Fitting an antibody to an archaeal MOSC domain-containing protein

The site on this target, a MOSC domain-containing protein from Archaea, poses a mixed chemical problem. A helix rich in acidic side chains lies beside small nonpolar residues and exposed backbone, so a binder must cover greasy surface while finding partners for the polar groups it buries. The binder here is an antibody Fv.

Target sequence: MKDMQGSIVGLFASPTGGVPKRFVEHLQVTFNGCIGDRQNDRKHHGGPSRAVCLLTSDVLEELRAEGHPIEGGTTGENMLIAGIPRTLLDVGAVIKTKDVTLRITSDAPPCKTIKASFVDGRFKSLSHKREAQTTRWYAEVLKEGTLHTNEAIHIEPIN

Starting design: VH: QVQLQQPGAELVKPGTSMKLSCKASGYFFLLFAMHWVKQRPGQGLEWIGMIIPTSDKTKYNENFKSKATLTVDKSSSTAYMQFSSLTSEDSAVYYCVRFASIVFGPPYHHDYWGQGTTLTVSS VL: DIVLTQSPASLAVSLGQRATISCRASESLEQNGRNSLHWYQQKPGQPPKLLIFRASNRQSGIPVRFSGSGSRTDFTLTINPVEADDVATYYCHQDFRYPLTFGSGTKLEIK

The predicted pose of the binder on its target:
Amino acid sequence: MKDMQGSIVGLFASPTGGVPKRFVEHLQVTFNGCIGDRQNDRKHHGGPSRAVCLLTSDVLEELRAEGHPIEGGTTGENMLIAGIPRTLLDVGAVIKTKDVTLRITSDAPPCKTIKASFVDGRFKSLSHKREAQTTRWYAEVLKEGTLHTNEAIHIEPIN
Amino acid sequence: QVQLQQPGAELVKPGTSMKLSCKASGYFFLLFAMHWVKQRPGQGLEWIGMIIPTSDKTKYNENFKSKATLTVDKSSSTAYMQFSSLTSEDSAVYYCVRFASIVFGPPYHHDYWGQGTTLTVSS
Amino acid sequence: DIVLTQSPASLAVSLGQRATISCRASESLEQNGRNSLHWYQQKPGQPPKLLIFRASNRQSGIPVRFSGSGSRTDFTLTINPVEADDVATYYCHQDFRYPLTFGSGTKLEIK
């Protein structure tokens, strides 16, 4: 599975909640969420099944090419990864680093908090429902640890 | 060490098609969009377009949509720009560029430019 | 398209003095307190080299005598003191929105 390798190109957290999340060089990840990151609606946007929000960089680049004024962290993601086809990400996929293991639990539907990052507030452009894999993902943590920017990741997709 | 290797010069006749290459090394080719920039002698810089290697999706400057086609070969980490029907107005230096990305965090705020290909279209 | 207007087109400065180059954008380049305006140096026969990113952040390895300032639509590159190695053309560049654009350039010479 060596062809399933990518890299962490951004890590983001917001201690006060909301967007944009600020770049951090490393991010400590627990079963209940990211240290230094506050989720505004912990009943619907946090908890063990939604501990980490992740996105692929190619989705952001494509949304920028459509004219949306977005950058890393402005869609509320904690973890931005690159070098992996987005088609490898779906519910059940496992993402591993040296210290951390994540499993995707659901897509992360767009919400009004990211509206300012889109042309005319069209934040639903970031939706799995609208175009497959053009979405953020929620993941649960299987192994706690620290994520590092520039770190290699390995994806174990669903068979 | 990141490198973008381009041929130094190309001499072609008007009306022909041509494909310029840009071979990347020293980084994972799929991590970054590849951009192309034109510079006519003694003039400024013009962005041509970009390609996202993981999806093959492109964005073009409207001025170049009918002139240039961007592609990648993932297996050789090579980006290509193909011209349709060259004219003397296409004589310029062409750079492939891995721009610093504002989509990524600050560690990725480094640019890498090829040395440029000087294209001369004989009139 | 976002137009970047640089001034002056050329500038002659004595060694040791201050050089100031302006870039004005046709629309704001600011998002979330950050400005997507960058400065490049280009010497003859070479590709452009990134000096300043996001208006005011000096790229690794760039001497402290280069600094950037400004926000939204008005930006300035300052070289102080000017050294002989600074003879080049300077461009501002925006990646706030596609298509990506560059200023027309400012040629710096030594008196």

Every structure and binding verdict below comes from computation, not from experiment. Binder residues carry H: for the heavy chain or L: for the light chain, target residues have no prefix, and numbering is sequential along each chain. Each mutant is made from, and compared with, the baseline, meaning the best design so far.

What does H:Phe104Leu do in CDR-H3, the third heavy-chain binding loop, where the phenylalanine rests against the target's Val9 and Ser57?

Prediction: Binding is weaker, and the model finds no reliable pose. Leucine is still nonpolar, but it may cover this patch less well than a broad ring.

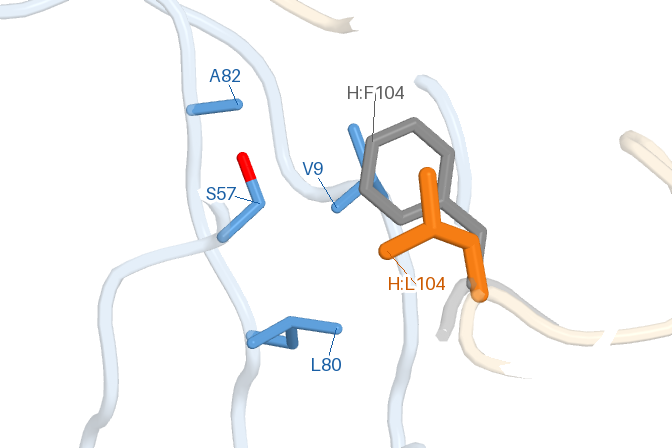
H:Phe104Leu is shown with the old side chain gray, the new one orange, and target residues Val9, Ser57, Leu80 and Ala82 blue. Here and below, any dashes link polar atoms that lie close in one sampled model; a bond that most other predictions lack is treated as absent in the text.

H:Thr54 hydrogen-bonds to Asp58 and touches Gly83, while L:Tyr98 lies against Arg64 and Ala65. What if H:Thr54Val and L:Tyr98Phe remove a hydroxyl from each?

Prediction: This mutant is far less likely to bind, by the model, and its placement is uncertain. Valine's side chain cannot bond to Asp58, a plausible cost, though the pair does not separate the two effects.

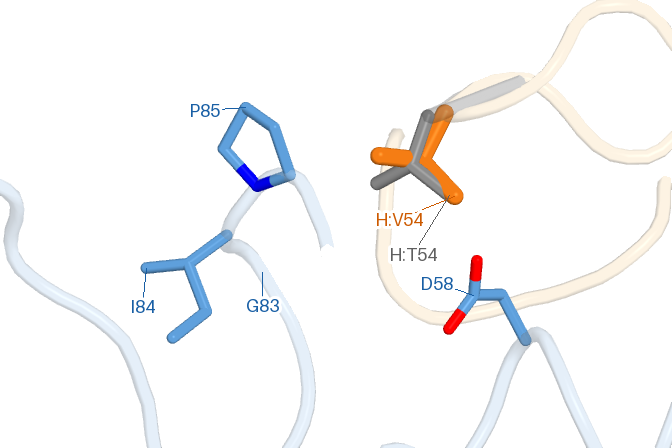
H:Thr54Val appears with target residues Asp58, Gly83, Ile84 and Pro85.

How does L:Arg34Tyr fare, given that the arginine forms a salt bridge with Glu71?

Prediction: Binding weakens, with no dependable pose to inspect. Neutral tyrosine presumably gives up the attraction to the glutamate.

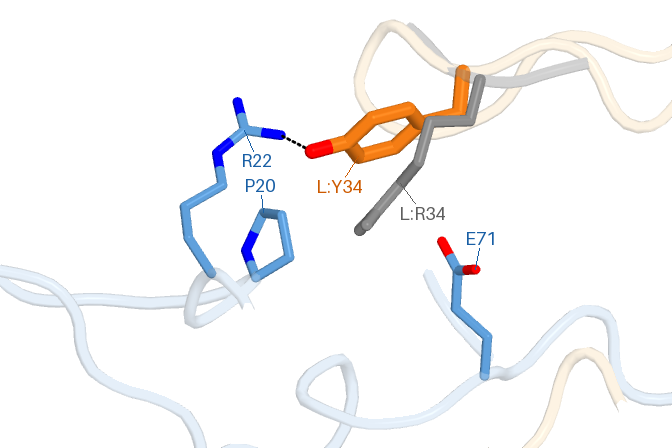
L:Arg34Tyr is drawn beside target residues Pro20, Arg22 and Glu71.

H:Tyr108 contacts Val9, Thr149 and Asn150, and hydrogen-bonds to Asn150 and the backbones of Ile8 and Asn150. What happens when H:Tyr108Met accompanies L:Arg34Tyr, which again replaces Glu71's partner?

Prediction: Binding is much weaker, and no convincing complex emerges. The drop exceeds that for L:Arg34Tyr alone, suggesting that methionine cannot stand in for the ring and hydroxyl of H:Tyr108.

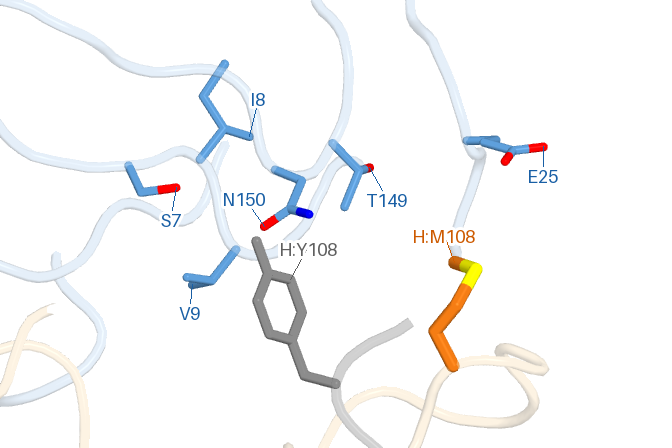
H:Tyr108Met is laid onto the earlier pose, near target residues Ile8, Val9, Thr149 and Asn150.

What does H:Thr54Ile do alone, at the threonine that meets Asp58 and Gly83?

Prediction: By the model, the mutant is much less likely to bind, and its pose is unresolved. Both nonpolar replacements tried here lack a hydroxyl, which points to the Asp58 hydrogen bond as important.

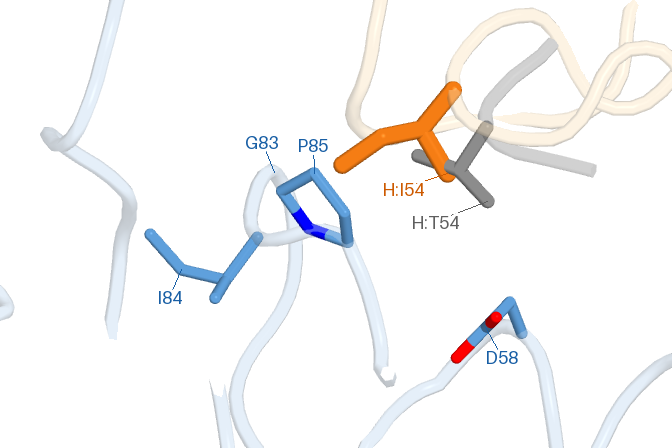
H:Thr54Ile is shown among target residues Asp58, Gly83, Ile84 and Pro85.

How does H:Phe104Ile, with its branched side chain, compare with the ring lying on Val9 and Ser57?

Prediction: Binding is weaker, and the antibody cannot be placed with confidence. As with leucine, hydrophobicity alone seems insufficient. The starting design remains the baseline.

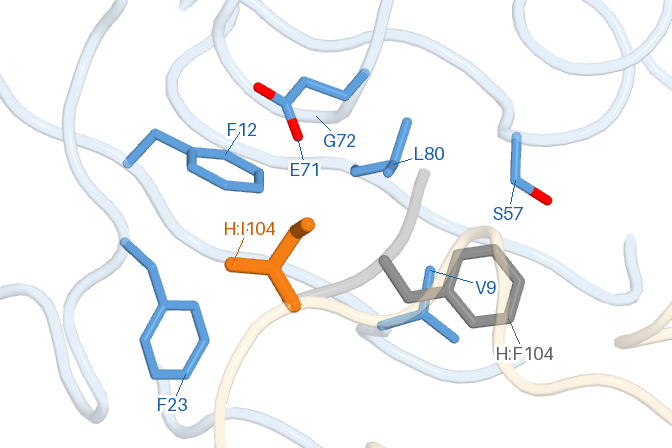
H:Phe104Ile is overlaid on the earlier pose, with target residues including Val9, Ser57 and Leu80.

H:Val103 nestles against Leu60, Glu61 and Arg64, and shares a backbone hydrogen bond with Gly72. What follows from the polar substitution H:Val103Asn?

Prediction: Binding is much stronger, and this mutant becomes the baseline. The asparagine lies against Glu71, H:Phe104 reaches Leu80, and L:Tyr98 gains a hydrogen bond to Glu61. Meanwhile, H:Ser101 loses its bond to Glu61, and H:Ile102 leaves Arg64 and Glu71. An amide may suit these charged surroundings better, though the gain could also lie in how its neighbors settle.

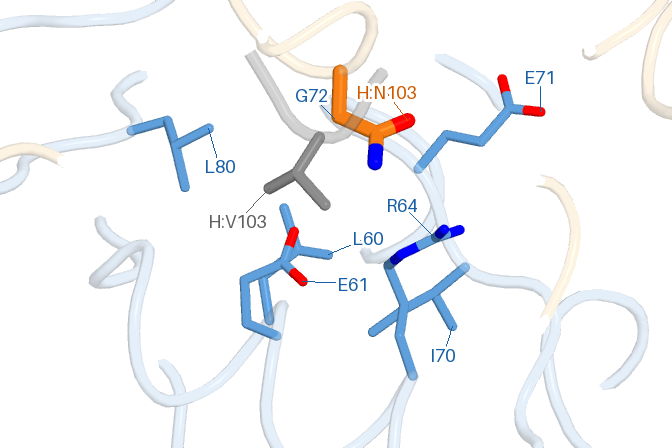
H:Val103Asn appears with target residues including Leu60, Glu61, Arg64 and Glu71.

H:Asn103 now touches Glu71, while H:Tyr108 rests on Val9 and Asn150 and hydrogen-bonds to the latter. What comes of combining H:Asn103Ile and H:Tyr108Lys?

Prediction: The pair is far less likely to bind, by the model. Isoleucine makes valine-like contacts with Leu60, Arg64 and the Gly72 backbone. Lysine touches Asn150 and forms a salt bridge with Glu25, but H:Gly105 loses its backbone hydrogen bond to Val9. A looser hold around Val9 may outweigh the new bridge, although either substitution could be responsible.

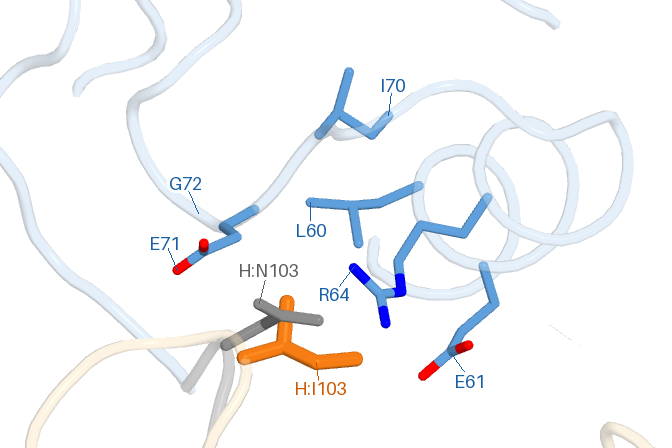
H:Asn103Ile is drawn with target residues including Leu60, Arg64, Glu71 and Gly72.

H:Ile102 has no persistent contact, and H:Phe104 covers Val9, Ser57 and Leu80. What do H:Ile102Lys and H:Phe104Tyr do together?

Prediction: Binding strengthens, and both substitutions enter the baseline. Lysine forms a salt bridge with Glu71, despite lying against the similarly charged Arg64. Tyrosine keeps the ring contacts and adds a hydrogen bond to Ser57. H:Asn103 also gains contact with Leu60 and a bond to Glu61, and H:Lys57 is no longer near the positive Arg86. Both new side chains find polar partners, so neither earns sole credit.

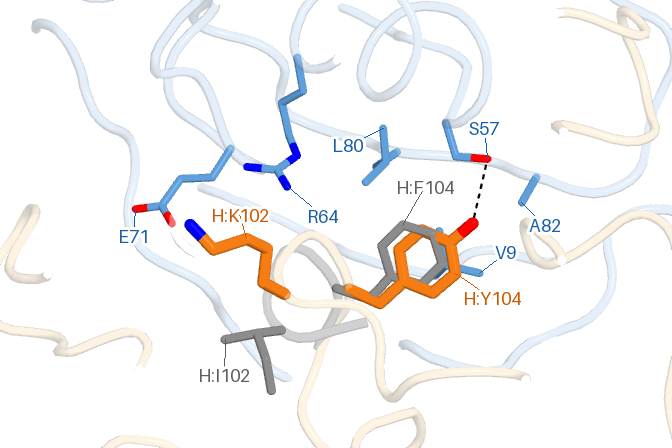
H:Ile102Lys and H:Phe104Tyr are shown with target residues including Val9, Ser57, Arg64 and Glu71.

Does H:Ser101Pro matter, when the serine no longer holds any steady contact with the target?

Prediction: The mutant is more likely to bind, by the model, and is carried forward. Proline makes no lasting contact either. L:Gln31 now touches Glu71, while H:Asn103 loses its Glu61 bond and H:Tyr104 leaves Leu80. These contacts do not explain the gain; proline may stiffen the loop in a useful shape.

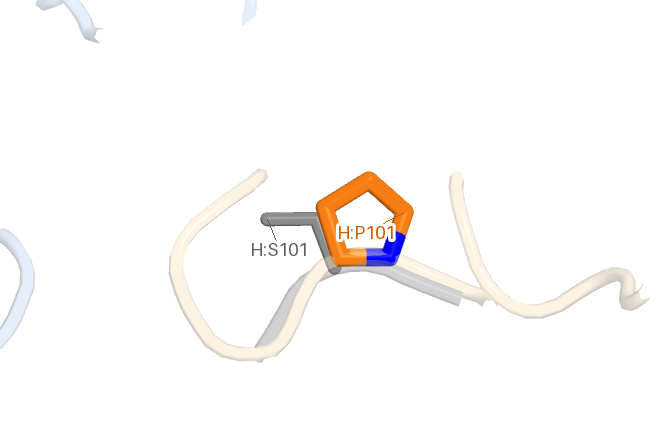
H:Ser101Pro is shown with no target residue near enough to draw.

What about H:Phe32Tyr, which adds a hydroxyl to a CDR-H1 ring with no regular target partner?

Prediction: Binding is weaker. The tyrosine only grazes Asn150, and the pose shifts. H:Lys102 gains packing against Glu71 and a backbone bond with Gly72, while H:Asn103 trades its Leu60 contact for a bond to the Val9 backbone. The cost may lie in CDR-H2, where H:Thr54 and H:Ser55 lose their hydrogen bonds to Asp58 and Glu62.

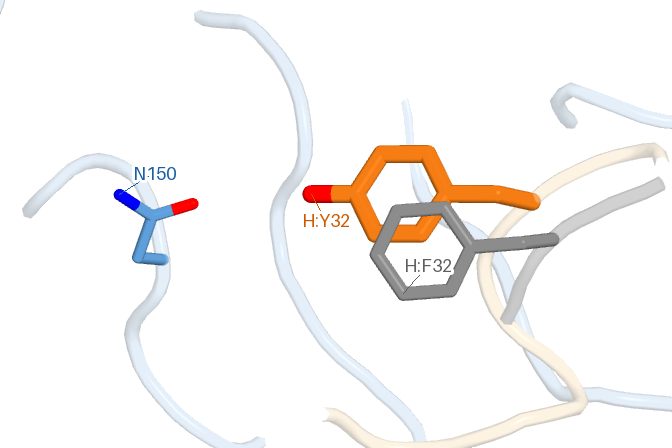
H:Phe32Tyr appears beside the target's Asn150.

L:Tyr98 hydrogen-bonds to Glu61 and lies across Glu61, Arg64 and Ala65. How does the design respond to L:Tyr98Asp?

Prediction: Binding becomes far weaker, and no trustworthy pose is found. Aspartate removes the ring and probably brings a repelling negative charge close to Glu61.

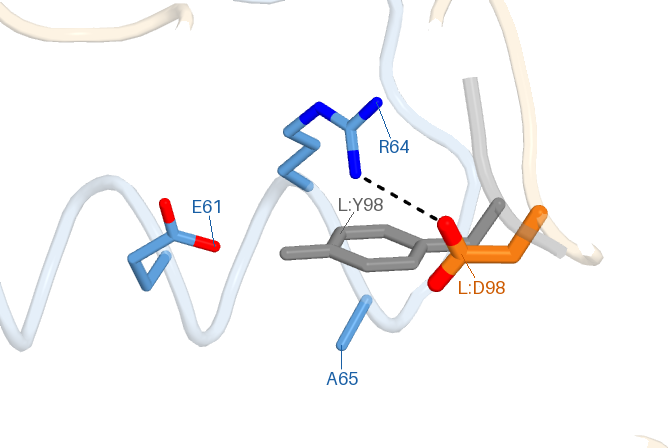
L:Tyr98Asp is drawn with target residues Glu61, Arg64 and Ala65.

What is the effect of H:Ala33Pro, at a CDR-H1 alanine that does not consistently meet the target?

Prediction: Binding is about the same, so the baseline keeps alanine. Proline likewise has no steady contact, and the loop appears to tolerate it.

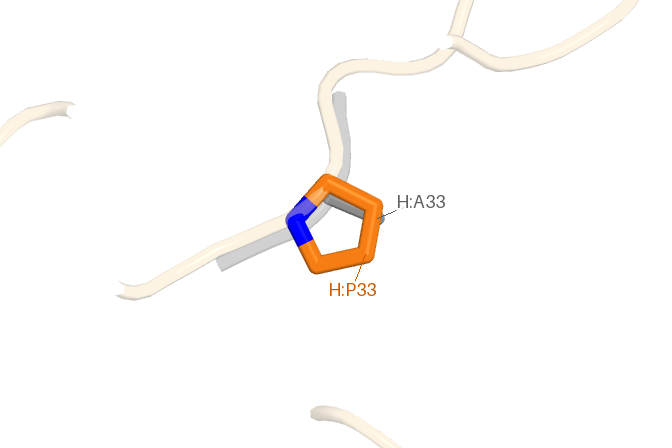
H:Ala33Pro is shown without target residues, as none is close enough.

H:Leu30 leans on Gly83. What happens when H:Leu30Val shortens this side chain?

Prediction: The model finds the mutant much less likely to bind. Valine has no stable target contact. Hydrogen bonds from H:Tyr108 to Asn150 and from the L:Phe96 backbone to Arg64 disappear, as does the packing of L:Tyr98 against Glu61. Leucine's fit at Gly83 may help seat the wider interface.

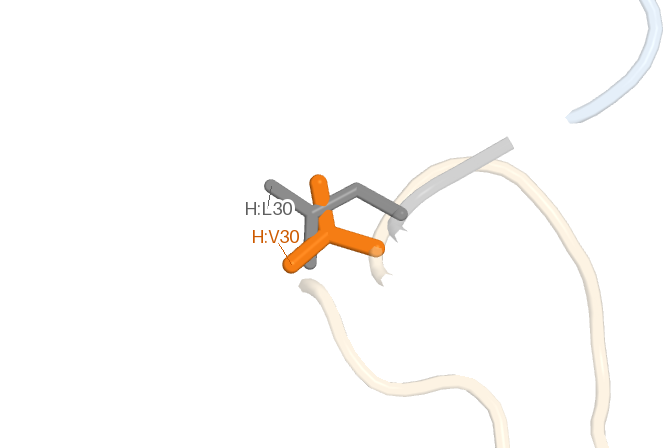
H:Leu30Val is shown with the old binder laid onto the new pose and no target residue close enough to draw.

Next door, H:Leu31 touches Ser7 and Ala82. What does moving its branch point with H:Leu31Ile do?

Prediction: Binding is essentially unchanged, and the substitution is not kept. Isoleucine retains Ala82 but leaves Ser7, which gains a hydrogen bond from H:Tyr108. The two changes may offset each other.

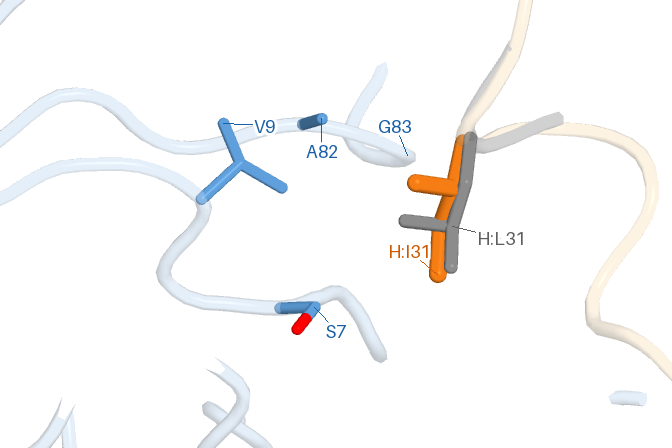
H:Leu31Ile appears with target residues Ser7, Val9, Ala82 and Gly83.

How does the same exchange, H:Leu30Ile, play out at the leucine resting on Gly83?

Prediction: Binding is much weaker, so leucine stays. Isoleucine meets Pro85 instead, and H:Thr54 also loses contact with Gly83. Valine and isoleucine both branch next to the backbone, suggesting that shape matters here beyond size alone.

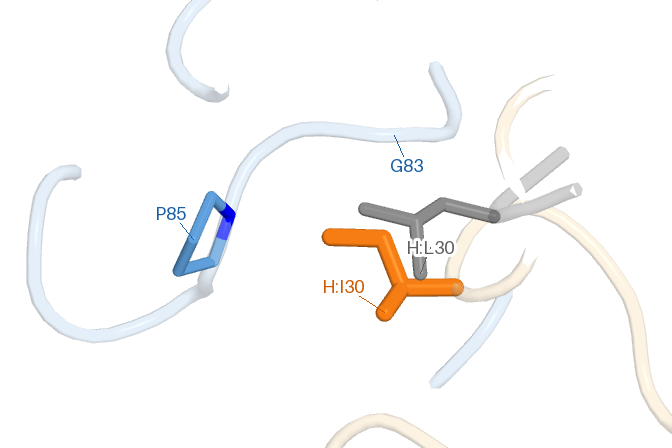
H:Leu30Ile is drawn beside target residues Gly83 and Pro85.

The best design overall carries H:Ser101Pro, H:Ile102Lys, H:Val103Asn and H:Phe104Tyr, all in CDR-H3. Its predicted binding is far stronger than that of the starting design, and its interface is modelled with confidence.

Final design: VH: QVQLQQPGAELVKPGTSMKLSCKASGYFFLLFAMHWVKQRPGQGLEWIGMIIPTSDKTKYNENFKSKATLTVDKSSSTAYMQFSSLTSEDSAVYYCVRFAPKNYGPPYHHDYWGQGTTLTVSS VL: DIVLTQSPASLAVSLGQRATISCRASESLEQNGRNSLHWYQQKPGQPPKLLIFRASNRQSGIPVRFSGSGSRTDFTLTINPVEADDVATYYCHQDFRYPLTFGSGTKLEIK

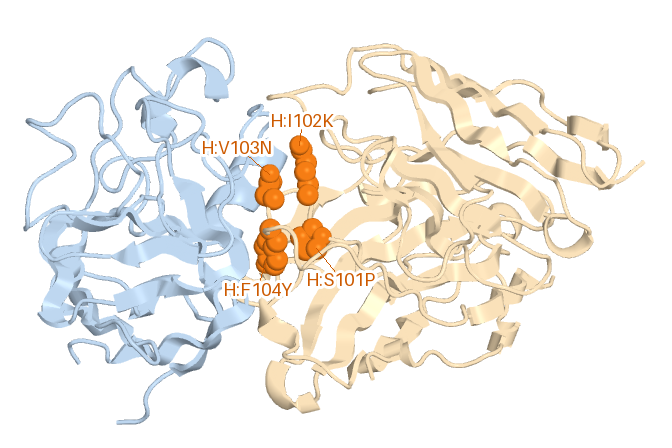
The final complex is shown with the target pale blue, the binder pale orange, and side chains that differ from the start as orange spheres.

Against this target, the predictions favor a CDR-H3 that combines polar side chains with aromatic rings. H:Asn103 brings the largest gain, and in the final model it touches Leu60 and Glu71 and bonds to the Gly72 backbone. H:Lys102 and H:Tyr104 are favored as a pair, offering a positive charge to Glu71 and a hydroxyl-bearing ring to Val9 and Ser57. H:Pro101 seems to help indirectly, while the H:Gly105 backbone holds Val9 and H:Tyr108 spans Val9 and Asn150.

Along the acidic helix, the predictions favor hydrogen-bond donors and positive charge: H:Thr54 for Asp58, L:Tyr98 for Glu61, and the unvaried H:Ser55 and H:Lys57 for Glu62. Beside Gly83 they favor the particular shape of H:Leu30, whereas H:Leu31 tolerates isoleucine.

The predictions argue against aliphatic replacements for the ring of H:Tyr104 or H:Tyr108, nonpolar replacements for H:Thr54, an acid in place of L:Tyr98, and branching next to the backbone at H:Leu30. Tyrosine is also disfavored in place of H:Phe32, and in place of L:Arg34 in the starting design, although that arginine's salt bridge is absent from the final model. A new salt bridge or hydrogen bond does not by itself mean stronger predicted binding, so each must be weighed against what the rest of the interface gives up.